# Mutating an antibody Fv against a helicase associated domain

The target is a helicase associated domain-containing protein from Streptomycetaceae, and the sequence here may be just one domain of it. The binder is an antibody Fv, modelled against a site of helices and adjoining loops.

Target: MERARRRERARSSQWTTTWASNLAAARQYAERGGHLDVPRSHVETIDGTAHTLGIFIANQRARRAGLAPERVAELTALGMRWG

Starting Fv: VH: QVQLQESGPGLVKPSQTLSLTCTVSAYFTTSIYLDNWIRQHPGKGLEWIGYISSSGSTNYNPSLKSRVTISRDTSKNQFSLKLSSVTAADTAVYYCARLELSKRTLSWGQGTTLTVSS VL: DIQMTQSPSSLSASVGDRVTITCRASQNIGSVLAWYQQKPGKVPKPLIYSADYLQSGVPSRFSGSGSGTDFTLTISSLQPEDVATYFCHQRFDGRGTFGAGTKLELK

Numbering runs sequentially along each chain, without an antibody scheme. One part of the target site runs from Arg27 and Glu31 in a helix, through a turn at Gly33 and Gly34, to His35, Asp37 and Pro39. The other runs from Thr76, Ala77 and Leu78 in another helix into a tail carrying Arg81.

All structures here, and all verdicts on whether a mutation strengthens, weakens or maintains binding, come from computation rather than measurement. Each mutant is built on and compared with the current lead, initially the starting Fv.

## Heavy-chain Leu34Met/Leu101Ile

Heavy-chain Leu34Met/Leu101Ile leaves predicted binding about the same and is not kept. Methionine retains leucine's contact with target Glu31 and adds Gly34, while isoleucine still lies against target Ala30, Gly34 and Leu78 and adds Gly79. Extra contacts need not mean a better design.

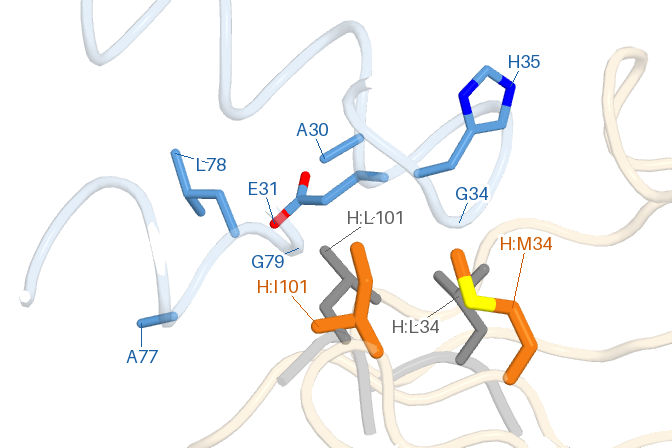
Heavy-chain Leu34Met/Leu101Ile, with old side chains in gray, new ones in orange, and target residues including Glu31, Gly34 and Leu78 in blue. The close-ups each come from a single predicted structure, whose polar contacts are dashed; the description keeps to bonds found in a majority of the models.

## Heavy-chain Ile32Tyr

The predicted effect of heavy-chain Ile32Tyr is positive, and this mutant becomes the current lead. In CDR-H1, tyrosine preserves the contacts with target Arg27 and Leu78 and also covers Ala77, so its broad ring probably fills this surface better. Light-chain Ser50 also comes against target Arg81.

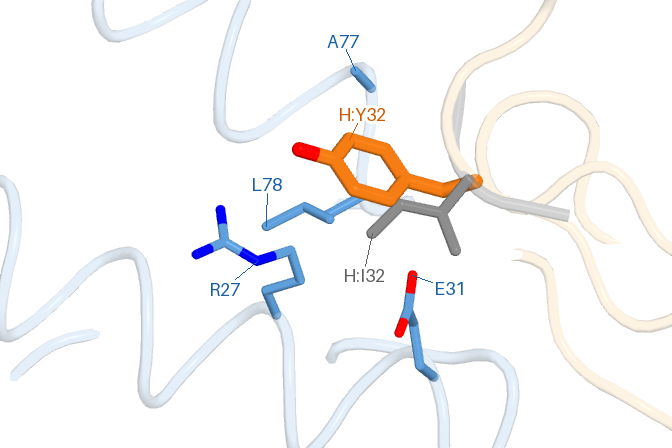
Heavy-chain Ile32Tyr beside target Arg27, Ala77 and Leu78.

## Heavy-chain Ser102Ile/light-chain Gly30Arg

With heavy-chain Ser102Ile and light-chain Gly30Arg, the Fv is predicted to bind more tightly, and both are carried forward. In CDR-H3, isoleucine meets target Thr76 where serine met Ala77. In CDR-L1, where glycine had no stable partner, arginine rests on target Pro39 and forms a salt bridge with Asp37. Charge pairing is a plausible explanation, but neither mutation is tested alone.

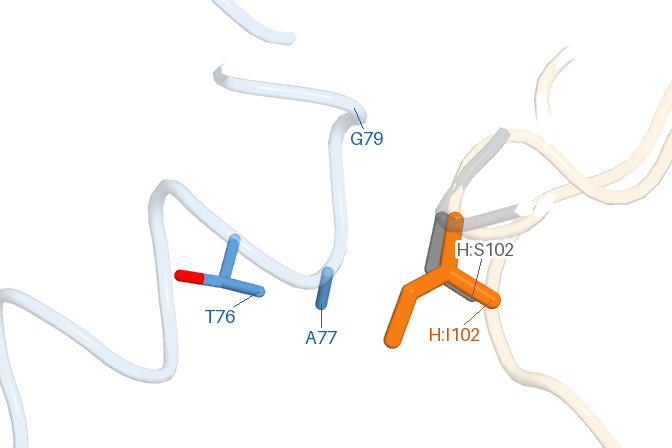
Heavy-chain Ser102Ile near target Thr76, Ala77 and Gly79.

## Heavy-chain Leu34Tyr/Ile102Ser

Heavy-chain Leu34Tyr/Ile102Ser has a strongly negative predicted effect and is dropped. The original residues touch target Glu31 and Thr76 respectively, but the mutant cannot be reliably placed on the target. Crowding by tyrosine and the loss of isoleucine's packing are both possible causes.

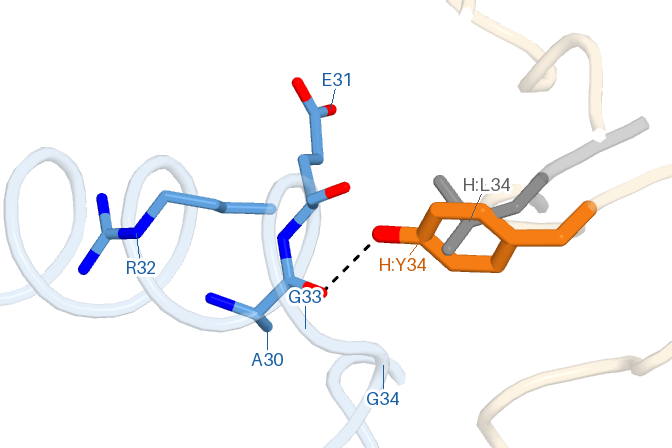
Heavy-chain Leu34Tyr with target Ala30 through Gly34.

## Light-chain Gly94Tyr

The light-chain Gly94Tyr mutant is predicted to bind more weakly, so the current lead stands. This CDR-L3 glycine only grazes target Arg32 and Gly33. Tyrosine settles against that arginine, but heavy-chain Ser54 loses its hydrogen bond to target Glu31, suggesting that the ring disturbs the fit elsewhere.

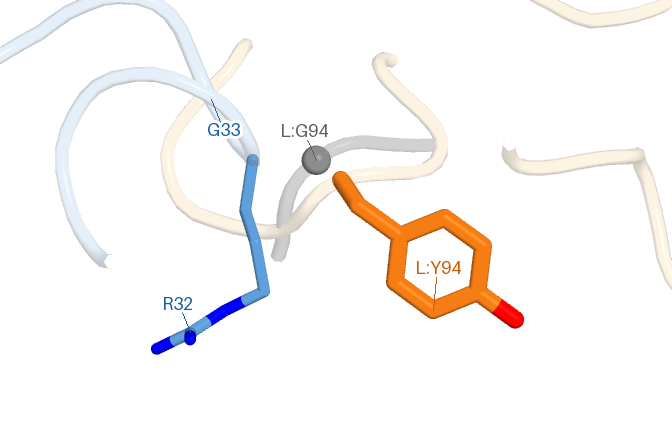
Light-chain Gly94Tyr beside target Arg32 and Gly33.

## Heavy-chain Ser53His

For heavy-chain Ser53His, the predicted effect is strongly negative, and serine stays. In CDR-H2, histidine presses on target Glu31, which serine only brushes in the current lead. Heavy-chain Leu34 and Ser54 lose their contacts with that glutamate, and heavy-chain Leu99 leaves target Gly34. The ring may be displacing its neighbors.

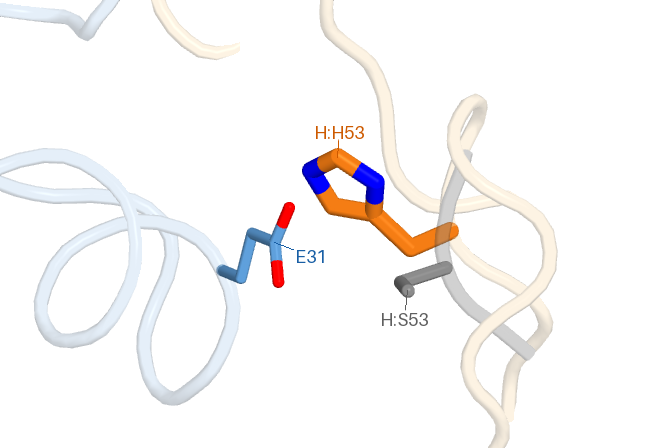
Heavy-chain Ser53His beside target Glu31.

## Heavy-chain Leu34Thr

Heavy-chain Leu34Thr has a negative predicted effect and is set aside. Threonine touches target Glu31 as leucine does, and heavy-chain Ser53 even gains a hydrogen bond to it. The contacts do not explain this result.

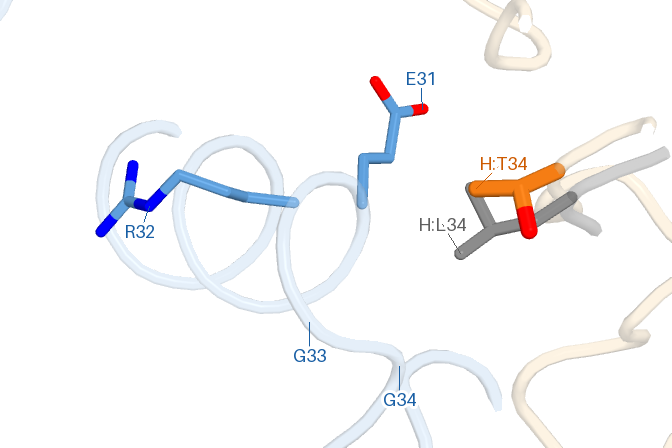
Heavy-chain Leu34Thr with target Glu31 through Gly34.

## Light-chain Val32Leu

With light-chain Val32Leu, the Fv is predicted to bind much more weakly, so valine remains. Either side chain at this CDR-L1 position contacts target His35 and Asp37, but with leucine, light-chain Arg30 loses its packing and salt bridge with that aspartate. A seemingly conservative mutation may thus be costly through its effect on a neighbor.

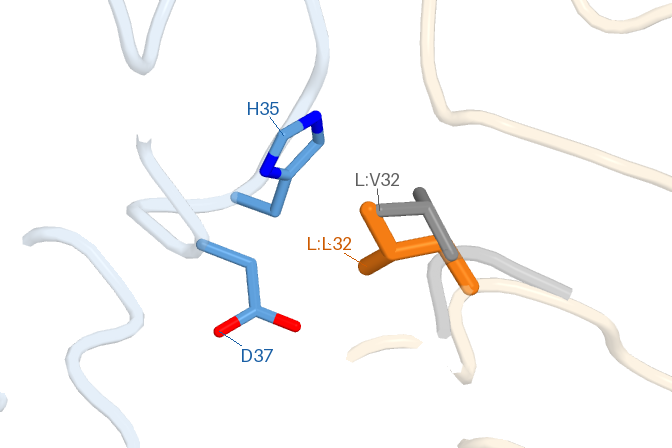
Light-chain Val32Leu beside target His35 and Asp37.

## Heavy-chain Ser53Asn/light-chain Gly94Lys

Together, heavy-chain Ser53Asn and light-chain Gly94Lys have a roughly neutral predicted effect, and neither is kept. Both replace glancing contacts with closer ones: asparagine hydrogen-bonds to the backbone of target Glu31, and lysine lies against target Arg32. Heavy-chain Tyr51 gives up its own bond to the glutamate's backbone, so gains and losses may cancel.

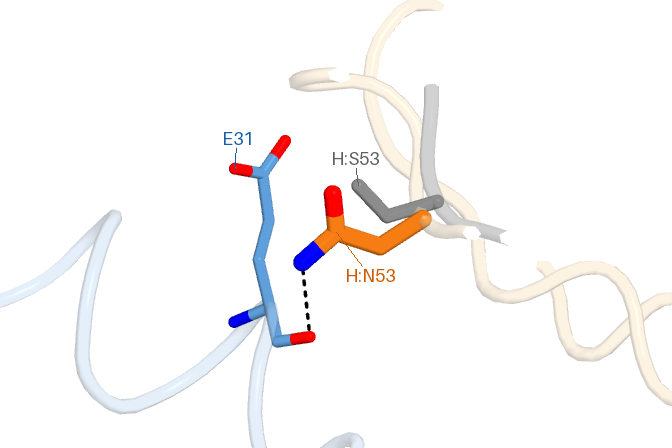
Heavy-chain Ser53Asn beside target Glu31.

## Heavy-chain Ser53Glu

The heavy-chain Ser53Glu mutant is predicted to bind far more weakly and is discarded. No dependable model of the complex emerges. Since serine sits next to target Glu31, repulsion between two carboxylates is a reasonable guess, perhaps compounded by size.

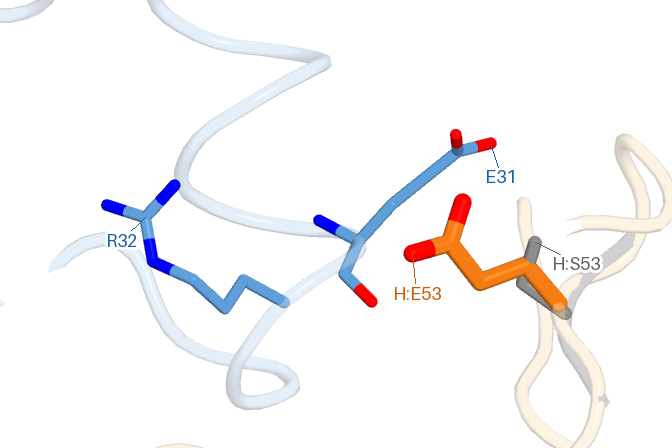
Heavy-chain Ser53Glu laid onto the current lead's pose, near target Glu31 and Arg32.

## Heavy-chain Ser53Arg

Heavy-chain Ser53Arg has a strongly negative predicted effect, leaving the current lead unchanged. Arginine makes fuller contact with target Glu31 and bonds to its backbone, but forms no salt bridge, and heavy-chain Ser55 loses its hydrogen bond to that residue. With histidine and both charges faring badly, and the smaller asparagine tolerated in a pair, limited room looks like the common cause.

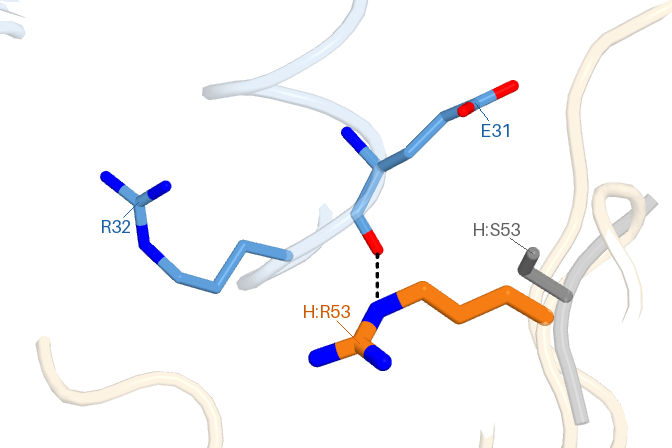
Heavy-chain Ser53Arg near target Glu31 and Arg32.

## Heavy-chain Arg104Gln

The heavy-chain Arg104Gln mutant is predicted to bind much more tightly and becomes the current lead. From CDR-H3, arginine hydrogen-bonds to the backbone of target Gly79 and Met80, whereas the shorter, neutral glutamine bonds to that of Gly34.

Other heavy-chain contacts rearrange. New hydrogen bonds join Tyr32 to target Arg27, Tyr51 to the backbone of target Gly33, and Ser53 to target Glu31. Meanwhile, heavy-chain Tyr51 releases target Arg32, and heavy-chain Leu34 leaves target Glu31. Glutamine probably lets the Fv seat better around the glycine turn, where no side chains shield the backbone.

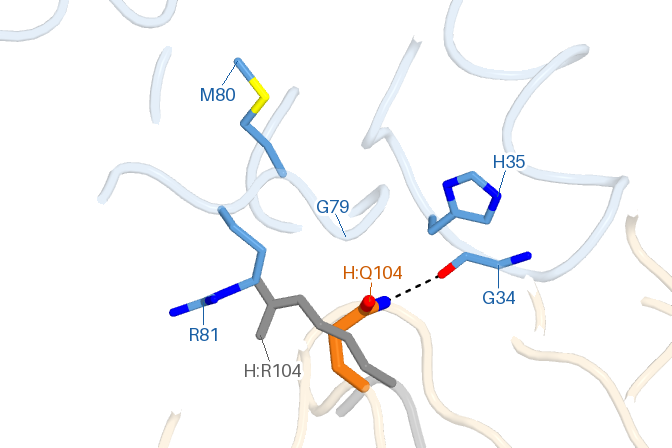
Heavy-chain Arg104Gln with target Gly34, Gly79, Met80 and Arg81.

## Heavy-chain Gln104Ser

The predicted effect of heavy-chain Gln104Ser is negative, so glutamine stays. Serine bonds to target Arg81 in place of Gly34, and the newly gained bonds of heavy-chain Tyr51 and Ser53 disappear. This suggests that glutamine contributes something of its own, beyond removing arginine's charge and bulk.

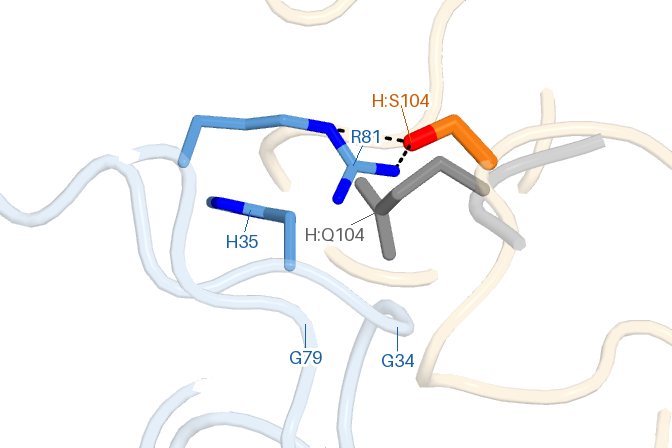
Heavy-chain Gln104Ser with target Gly34, His35 and Arg81.

## Light-chain Val32Asn

Light-chain Val32Asn makes little difference to predicted binding and is not adopted. Asparagine keeps valine's contact with target His35 but not with Asp37. Unlike leucine, it spares the salt bridge of light-chain Arg30, which may matter more than hydrophobicity here.

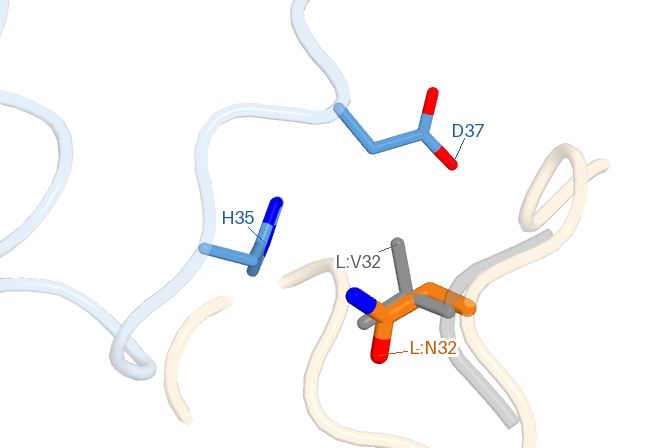
Light-chain Val32Asn beside target His35 and Asp37.

## Heavy-chain Leu101Phe/light-chain Ser31Ala

With heavy-chain Leu101Phe and light-chain Ser31Ala, predicted binding is essentially unchanged, and the current lead stands. Phenylalanine adds target Ala30 to leucine's contacts with Gly34 and Leu78, perhaps offset by hydrogen bonds lost at heavy-chain Tyr32 and Tyr51. Alanine preserves serine's bond to target Asp37, which comes from the light-chain backbone and needs no hydroxyl.

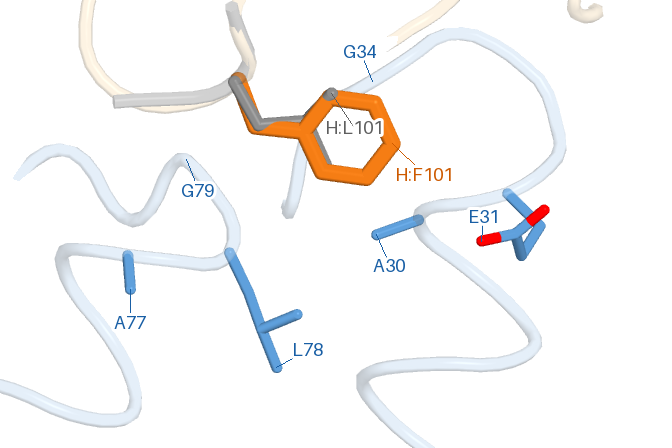
Heavy-chain Leu101Phe near target Ala30, Gly34 and Leu78.

## Light-chain Gly94Arg

Light-chain Gly94Arg has a negative predicted effect and is dropped. Arginine rests against target Arg32, which glycine hardly reaches, while heavy-chain Tyr51 and Ser53 lose their bonds to target Gly33 and Glu31. Like charges may contribute, but neutral tyrosine is also unfavorable, pointing to a disturbed fit. Lysine's tolerance in a pair keeps that reading tentative.

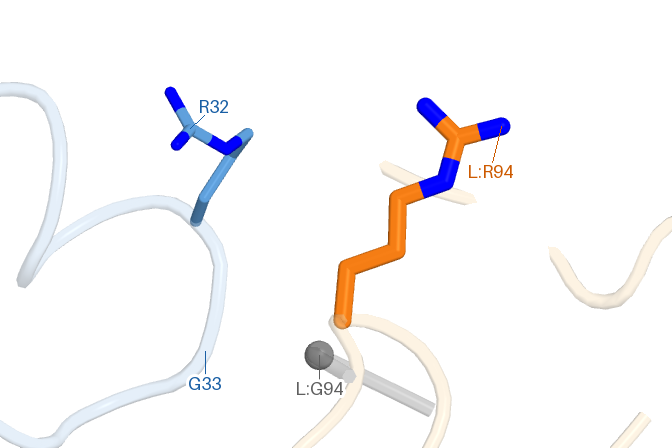
Light-chain Gly94Arg beside target Arg32 and Gly33.

## Heavy-chain Tyr32Trp/Leu101Asp

The heavy-chain Tyr32Trp/Leu101Asp mutant is predicted to bind far more weakly and is not kept. Tryptophan gives up tyrosine's hold on target Arg27 and covers Ala30, Gly34 and Leu78, overlapping leucine's former patch. Aspartate instead lies by target Ala77, with a backbone bond to Gly79, and heavy-chain Ile102 loses target Thr76. A carboxylate probably suits the nonpolar patch poorly, although either mutation could be responsible.

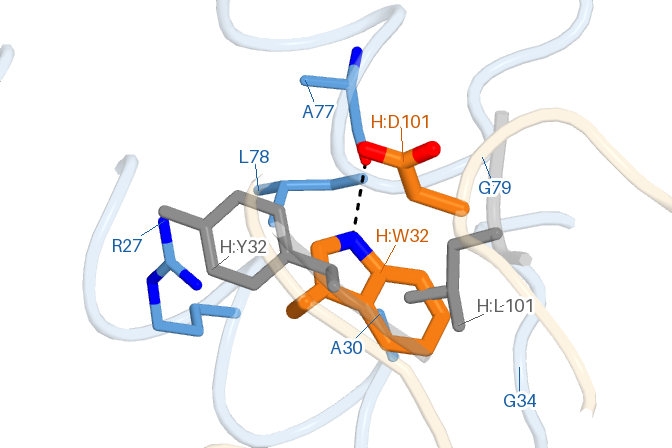
Heavy-chain Tyr32Trp/Leu101Asp with target Arg27, Ala30, Gly34, Ala77 and Leu78.

## The final design

The best design overall carries heavy-chain Ile32Tyr/Ser102Ile/Arg104Gln and light-chain Gly30Arg. It is predicted to bind much more tightly than the starting Fv, through a confidently modelled interface.

Final Fv: VH: QVQLQESGPGLVKPSQTLSLTCTVSAYFTTSYYLDNWIRQHPGKGLEWIGYISSSGSTNYNPSLKSRVTISRDTSKNQFSLKLSSVTAADTAVYYCARLELIKQTLSWGQGTTLTVSS VL: DIQMTQSPSSLSASVGDRVTITCRASQNIRSVLAWYQQKPGKVPKPLIYSADYLQSGVPSRFSGSGSGTDFTLTISSLQPEDVATYFCHQRFDGRGTFGAGTKLELK

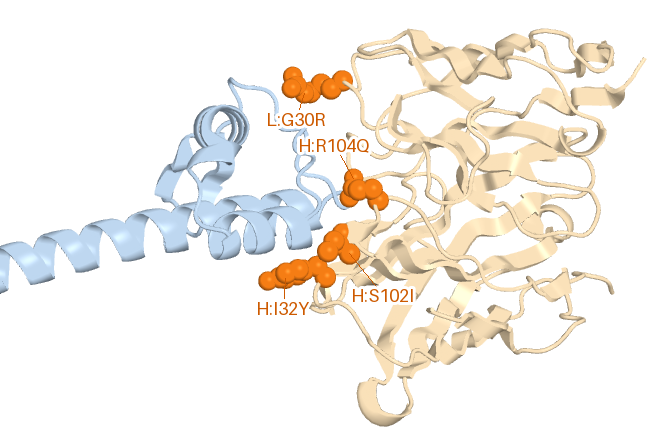
The final complex, with the target in pale blue, the Fv in pale orange, and side chains that differ from the start as orange spheres.

## What this target wants from a binder

On the helices, the predictions favor aromatic and nonpolar heavy-chain residues. Tyr32 spans target Arg27, Ala77 and Leu78, Ile102 covers target Thr76 and Ala77, and Leu101 sits on target Gly34 and Leu78. Isoleucine and phenylalanine appear tolerable at position 101, though each is tested only in a pair.

Around the turn, they favor well-placed hydrogen bonds. Heavy-chain Gln104, the largest isolated gain, joins heavy-chain Tyr51 and light-chain Arg91 in holding the target backbone, while the small heavy-chain Ser53 and Ser55 engage target Glu31. Farther along, the favored arrangement pairs light-chain Arg30 with target Asp37, keeps valine or asparagine at light-chain position 32, and lays light-chain Phe92 over target His35 and Pro39.

In the heavy chain, the predictions argue against large residues at 53 and threonine at 34, and less certainly against tyrosine at 34 and aspartate at 101. In the light chain, they disfavor leucine at 32 and tyrosine or arginine at 94. Throughout, they tend to favor added bulk only where it leaves the surrounding polar contacts intact.